# Side-chain changes in a minibinder against a Magnetospirillum hemerythrin-like protein

The starting design was a 64-residue minibinder that laid two helices against a hemerythrin-like domain-containing protein from Magnetospirillum.

Target: MDGLNVGVAALDEAHRDMFYLMGDLSEAVHAKSVRAALAMARDFVAKVEGHFDVEGEMMTRLGFPGAAVHQAKHAATRDKVIDLERALSDENLGLASSILGELESVYFRELLNEDMILANYSSAQAS

Starting binder: MSLRRRRFRFLVTMLFFFRRRRRSRGSGEARFLERMARRALDAFEEIVAVDPDDEFRAALRALR

Predicted starting complex, target first:
């Protein structure tokens, strides 16, 4: 079992996929491989949307009281991921690198705050 | 298990995993893993700063 687990299998799989894709993205941007980075950014957008859909369904099913705050954070992150793709589409590697660095930090903030709170709530409801 | 313990357990497990993986990977991935370990520590430190707990603060220093 990897070290990226919050304890909900579907979330853990998505977090792992996003983590390694960010690593590939970072390497492609560093190497100035714009086409590869753009393809990876598009895949990253899709994975982020899929992850947010899963969390949304989970929050609805559980009646999670923090859903509105959690979804607001999703919206902000979604905007930043779209900005990353746009920067790469414009071949603006400097901006893309800056946005990606922000997303790397947001990844752990959301994981340790929003996602961990949701996972903890889910665990408490099961008992 | 409390949320604080769940967060700390995640951090410790993740750092241990990243350190082991760094040994067997190329320099690009090793740099990424080290950067991400630091970002995770920074995020955890932010949580501790808002809701202080001397036990976890001391443990966090030991992990660095």
């Amino acid at each position: 079992m990897d070290g990226l687990n919050v304890g909900v299998a579907a979330l853990d799989e998505a977090h792992r996929d996003m983590f390694y894709l960010m690593g590939d993205l970072s390497e492609a941007v560093h190497a100035k491989s714009v086409r590869a980075a753009l393809a990876m950014a598009r895949d990253f957008v899709a994975k982020v949307e899929g992850h947010f859909d899963v969390e949304g369904e989970m929050m609805t099913r559980l009646g999670f009281p923090g859903a509105a705050v959690h979804q607001a954070k999703h919206a902000a992150t979604r905007d930043k991921v779209i900005d990353l793709e746009r920067a790469l589409s414009d071949e603006n590697l400097g901006l893309a690198s800056s946005i990606l660095g922000e997303l790397e930090s947001v990844y752990f903030r959301e994981l340790l705050n929003e996602d961990m709170i949701l996972a903890n709530y889910s665990s408490a409801q099961a008992s | 298990m409390s949320l604080r313990r769940r967060r700390f357990r995640f951090l410790v497990t993740m750092l241990f995993f990243f350190r082991r993986r760094r040994r067997s990977r190329g320099s690009g991935e090793a740099r990424f893993l080290e950067r991400m370990a630091r970002r995770a520590l920074d995020a955890f430190e932010e949580i501790v700063a808002v809701d202080p707990d001397d036990e976890f603060r001391a443990a966090l220093r030991a992990l660095r």

All structures and outcomes were computed, so every statement about binding is a prediction from a modelled interface, not a measurement.

Binder helix 1 ran along the target's N-terminal loop and its L111, L112, M116 and N120. Helix 2 covered target F19 and F108 and formed salt bridges with E104 and R109. Each trial altered the incumbent, the best design up to that point, and was compared with it.

## Trial 1: R6K+R31Q+A40E

With R6K+R31Q+A40E engineered in, the binder was predicted to be a far looser partner. No reliable pose emerged. Binder R6 had hydrogen-bonded to target N120 and the V6 backbone, A40 had rested on target F108, and R31 had no steady contact. Glutamate against an aromatic ring may have been costly, but it was not tested alone.

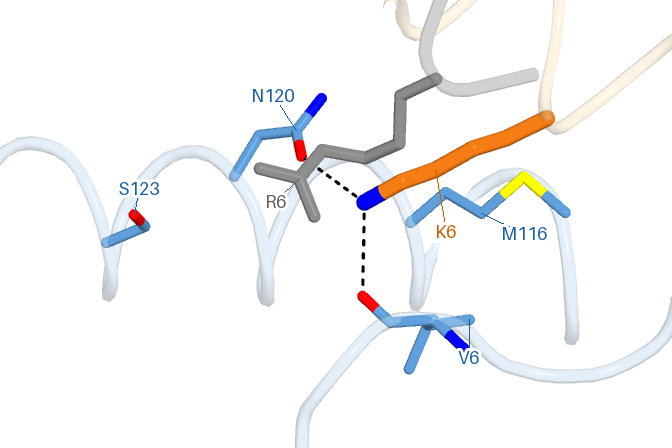
R6K near target V6, M116 and N120, with the old side chain gray, the new one orange and target residues blue. Throughout, dashed lines are the polar contacts of just the one model drawn; some don't hold up in repeat predictions, and the text doesn't count them.

## Trial 2: T13S+F32K+E46Q

T13S+F32K+E46Q was a large predicted loss for binding. Binder K32 gained a salt bridge to target D24 but abandoned F19 and M22, which the phenylalanine had covered. Q46 lost the salt bridge to target R109, while S13 settled against target G3. Either loss could have contributed.

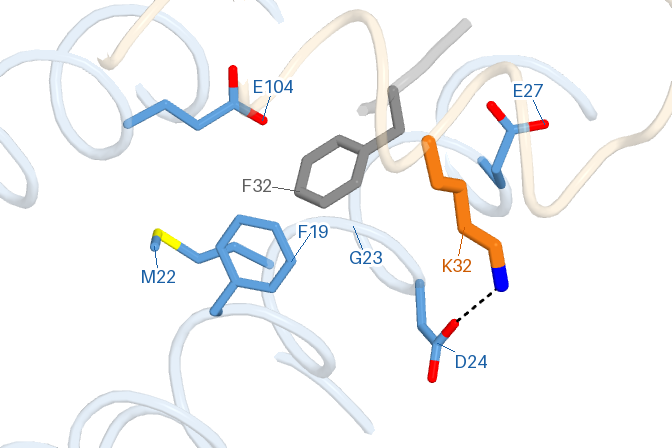
F32K with target F19, M22, G23 and D24.

## Trial 3: L3Q+R6V+F17R

Swapped into the incumbent, L3Q+R6V+F17R severely impaired predicted binding and left no dependable pose. Binder L3 had packed against target M116, I117 and N120, and F17 against D2 and G3. Both became polar, while valine could not reproduce the side-chain hydrogen bonds of binder R6.

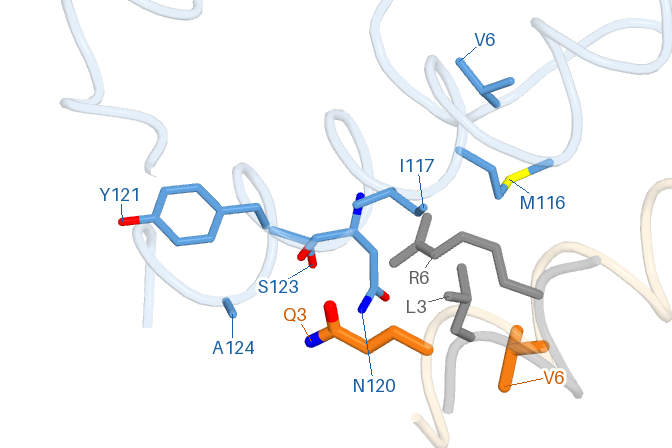
R6V and L3Q, laid onto the earlier pose, near target V6, M116, I117 and N120.

## Trial 4: F32V

With F32V installed, the design was a predicted inferior binder. Valine touched target G23 and E27 but no longer reached F19 or M22, suggesting that this hydrophobic patch needed a larger side chain.

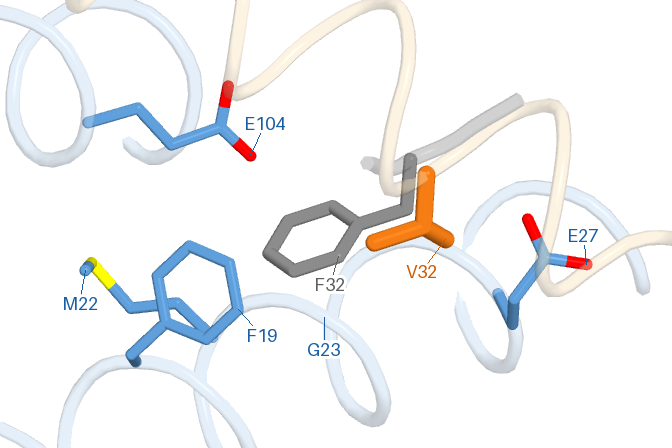
F32V with target F19, M22, G23 and E27.

## Trial 5: V50A

The V50A variant showed better predicted binding and became the incumbent. Neither side chain at this helix 2 position made steady contact with the target. Binder M14 newly packed against target L4, but the contacts did not clearly explain the gain.

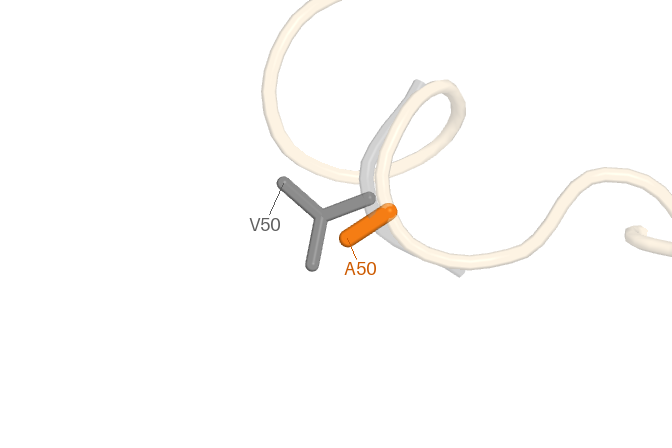
V50A, with no target residue close enough to draw.

## Trial 6: R35N

Engineering in R35N gave a looser predicted partner. Binder R35 had formed a salt bridge with target E104 and a hydrogen bond with S26. The shorter, neutral asparagine made only a hydrogen bond to E104, probably a poorer exchange in this background.

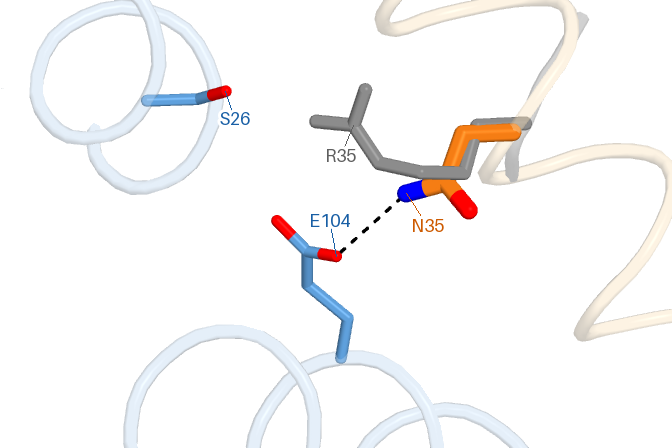
R35N with target S26 and E104.

## Trial 7: S27P

S27P was roughly binding-neutral in the prediction and was not retained. Neither serine nor proline at this helix 2 position steadily touched the target, though binder R39 lost its contact with target G101.

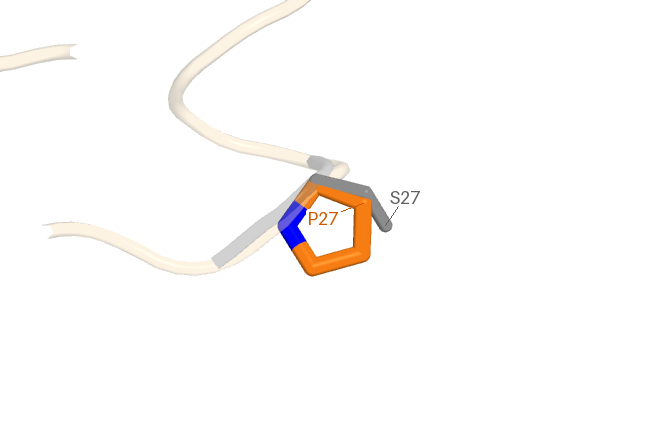
S27P, with no target residue within drawing range.

## Trial 8: F10L+T13S+R35N

Introduced into the incumbent, F10L+T13S+R35N boosted predicted binding, and all three changes were carried forward alongside V50A. Binder L10 kept target L4, L111, L112 and M116 but released N5 and F108. S13 packed against target G3, and N35 hydrogen-bonded to E104.

Binder M14 gained a backbone-to-backbone hydrogen bond with target G3, although R6 lost its bond to target V6. The smaller residues may have let helix 1 seat closer to the loop. No single change could be credited, and R35N alone had been unfavorable.

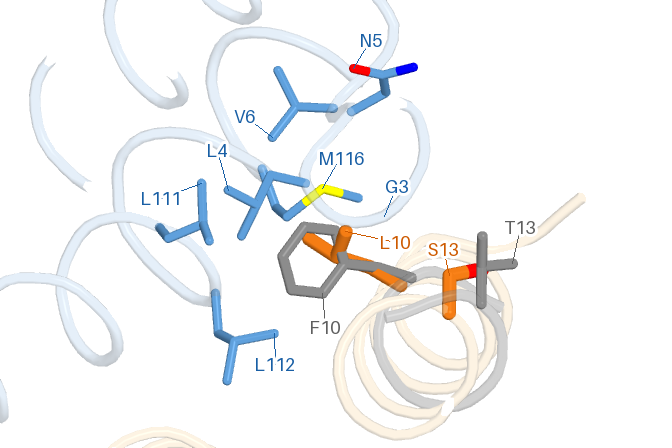
F10L and T13S with target G3, L4, L111, L112 and M116.

## Trial 9: R39E

With R39E installed, the design was predicted to be a greatly inferior binder. Binder R39 had lain along target G101, E104, S105 and F108, salt-bridging E104. Glutamate kept the hydrogen bond to S105 and paired with target R109 instead, but lost G101 and E104. The new salt bridge apparently could not offset reversing the charge near E104.

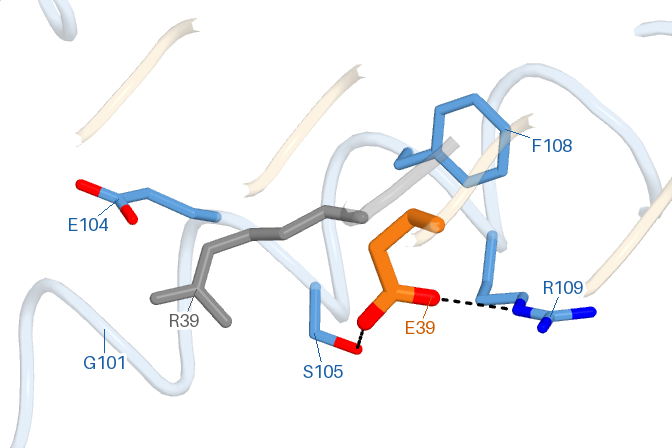
R39E with target G101, E104, S105, F108 and R109.

## Trial 10: M1P+F17I+F32L

The M1P+F17I+F32L variant showed poorer predicted binding. Binder position 1 still only grazed target N120, and position 17 still touched target M1. L32 retained target G23 but lost F19, M22 and S26, making it the likeliest cause.

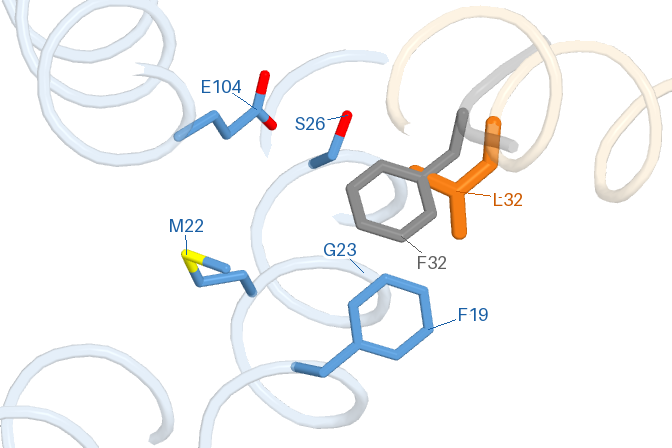
F32L with target F19, M22, G23 and S26.

## Trial 11: F17I+F32L+R39E

Engineering in F17I+F32L+R39E produced a much looser predicted partner. Binder I17 spread onto target G3, L4 and F19, but L32 left F19 and M22, and E39 again traded target E104 for R109. The result was consistent with that of R39E alone.

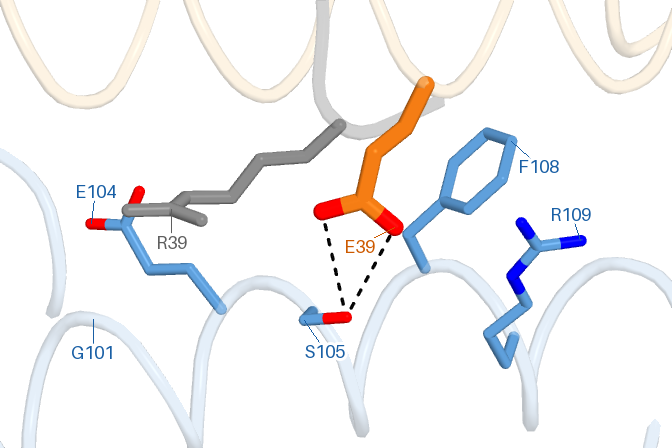
R39E near target E104, S105, F108 and R109.

## Trial 12: F32L

F32L alone was a large predicted loss, with no trustworthy pose. Hydrophobicity by itself seemed insufficient to replace the ring lying across target F19, M22, G23 and S26. The contacts did not explain why the penalty had been milder in trial 10.

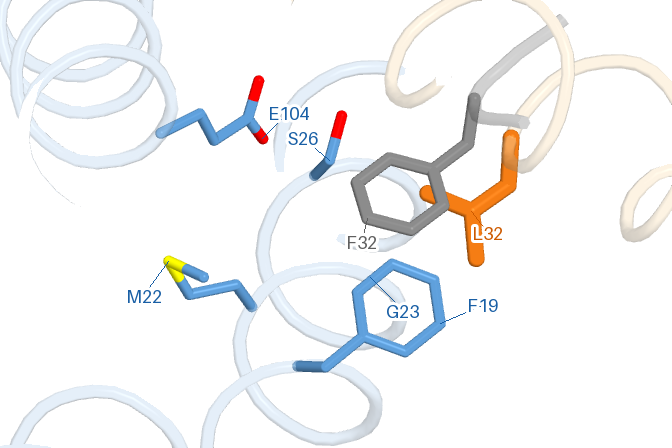
F32L beside target F19, M22, G23 and S26.

## Trial 13: M36E+A40Q+A43Y

Swapped into the incumbent, M36E+A40Q+A43Y sharply impaired predicted binding, and the pose became uncertain. All three original binder residues had packed against target F108. Adding charge and bulk there plausibly disrupted a close nonpolar fit, with E36 perhaps also repelled by target E104.

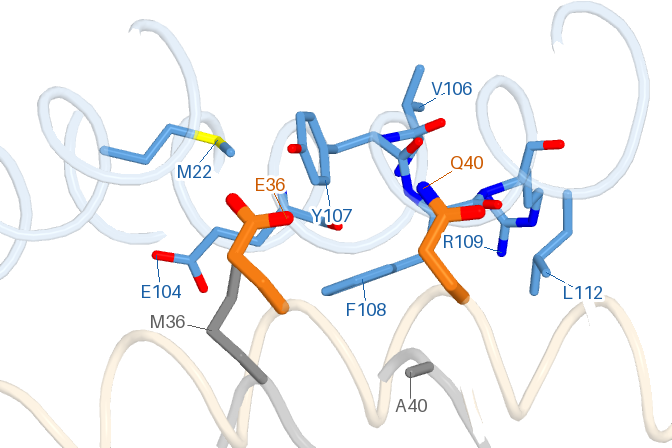
M36E and A40Q, laid onto the earlier pose, near target E104, F108 and L112.

## Trial 14: S27P

With S27P installed in the newer incumbent, the design was predicted to be a far inferior binder. The pose shifted: binder P27 met target H30, and binder L3 lost target M116, I117 and N120. Proline restricts the backbone, but why it had been tolerated in trial 7 was unclear.

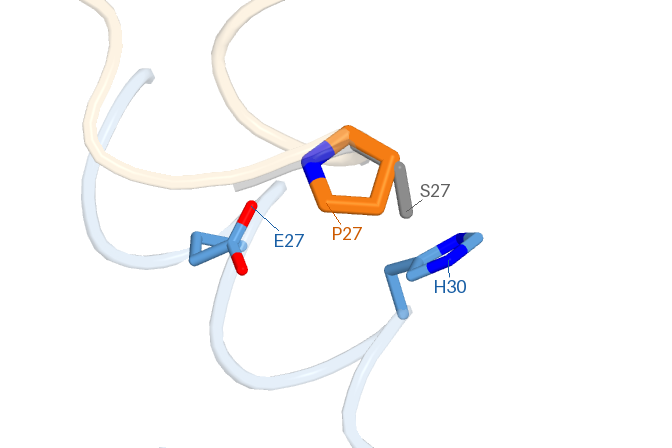
S27P near target E27 and H30, with the old binder laid onto the new pose.

## Trial 15: S13D+M14W+R39Y

The S13D+M14W+R39Y variant showed much poorer predicted binding. Binder D13 scarcely reached target G3, whereas W14 preserved methionine's packing partners. Y39 lay against target E104, S105 and F108 without arginine's salt bridge or hydrogen bond. This echoed R39E, although the changes were not separated.

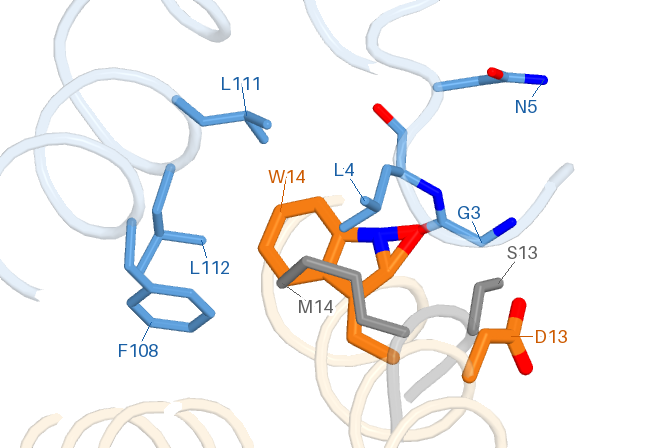
M14W and S13D with target G3, L4, F108, L111 and L112.

## Trial 16: R6N+N35Y+M36F

With R6N+N35Y+M36F engineered in, the binder was a far looser predicted partner. Binder N6 kept the hydrogen bond to target N120 but lost the one to S123, and Y35 touched target E104 without hydrogen-bonding. F36 added target Y107, yet binder F18 lost F108. The extra aromatic packing seemingly did not repay these losses.

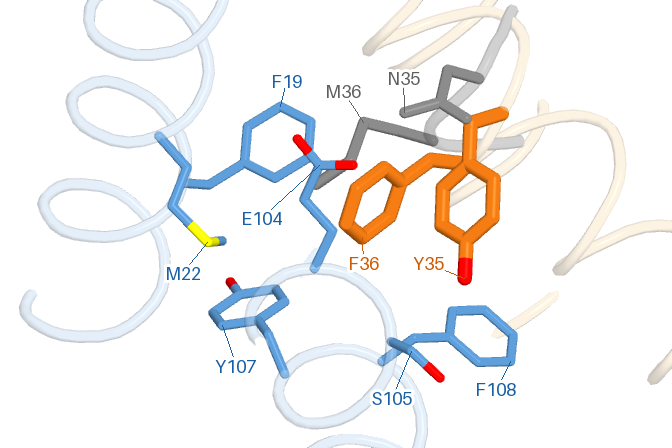
M36F and N35Y with target F19, E104, Y107 and F108.

## Trial 17: M14Y+F18V+A43I

M14Y+F18V+A43I was a heavy predicted loss for binding. Binder Y14 reached target F19 but lost L111, L112 and the backbone hydrogen bond to G3. V18 retained only target F19, while I43 kept F108 and R109. The altered contacts pointed toward helix 1, without singling out one change.

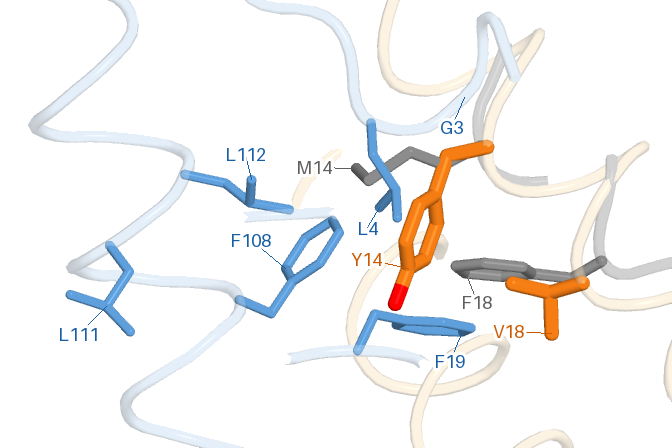
M14Y and F18V with target G3, L4, F19, F108 and L112.

## Trial 18: F17I

Swapped into the incumbent, F17I left predicted binding about the same and was not retained. Isoleucine kept target M1 and added G3, while binder M14 lost its backbone hydrogen bond to G3. A ring therefore appeared dispensable here, and the losses in trials 10 and 11 probably came from the accompanying changes.

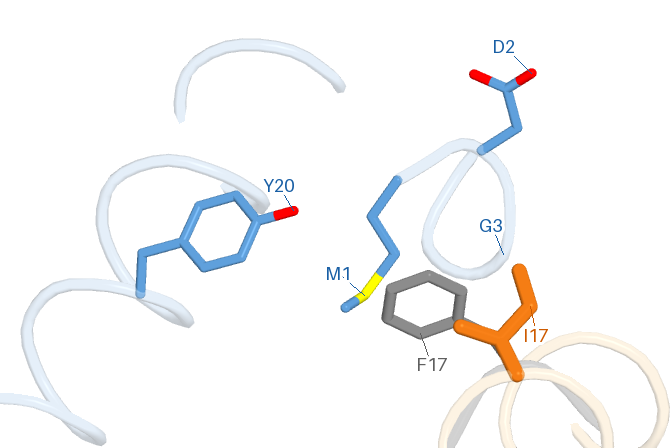
F17I with target M1, D2, G3 and Y20.

## Final design and target preferences

The best design, from trial 8, carried F10L+T13S+R35N+V50A. It had a confidently modelled interface and was predicted to bind far better than the start.

Final binder: MSLRRRRFRLLVSMLFFFRRRRRSRGSGEARFLENMARRALDAFEEIVAADPDDEFRAALRALR

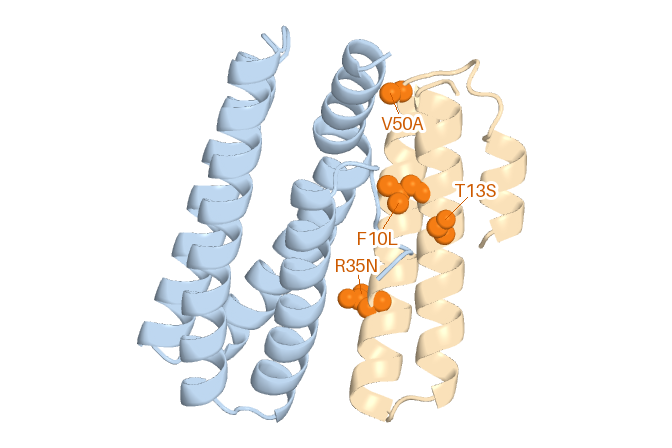
The final complex, with the target pale blue, the binder pale orange and the changed side chains as orange spheres.

The predictions favored nonpolar cover of target L4, F19, F108 and L112, supplied by binder L10, M14, F18, M36, I47 and the small A40 and A43. Binder L3, R6 and E46 added packing and polar bonds at the edges. These preferences rested on contacts and combined changes. Single changes gave firmer support for phenylalanine at binder position 32, over target F19 and M22, and arginine at 39, beside target E104.

Alanine was favored over valine at binder position 50, and 17 accepted isoleucine. L10, S13 and N35 were favored as a set. The predictions argued against smaller side chains at 32, an acid at 39, proline at 27 in the final background and, less certainly, added charge or bulk around target F108.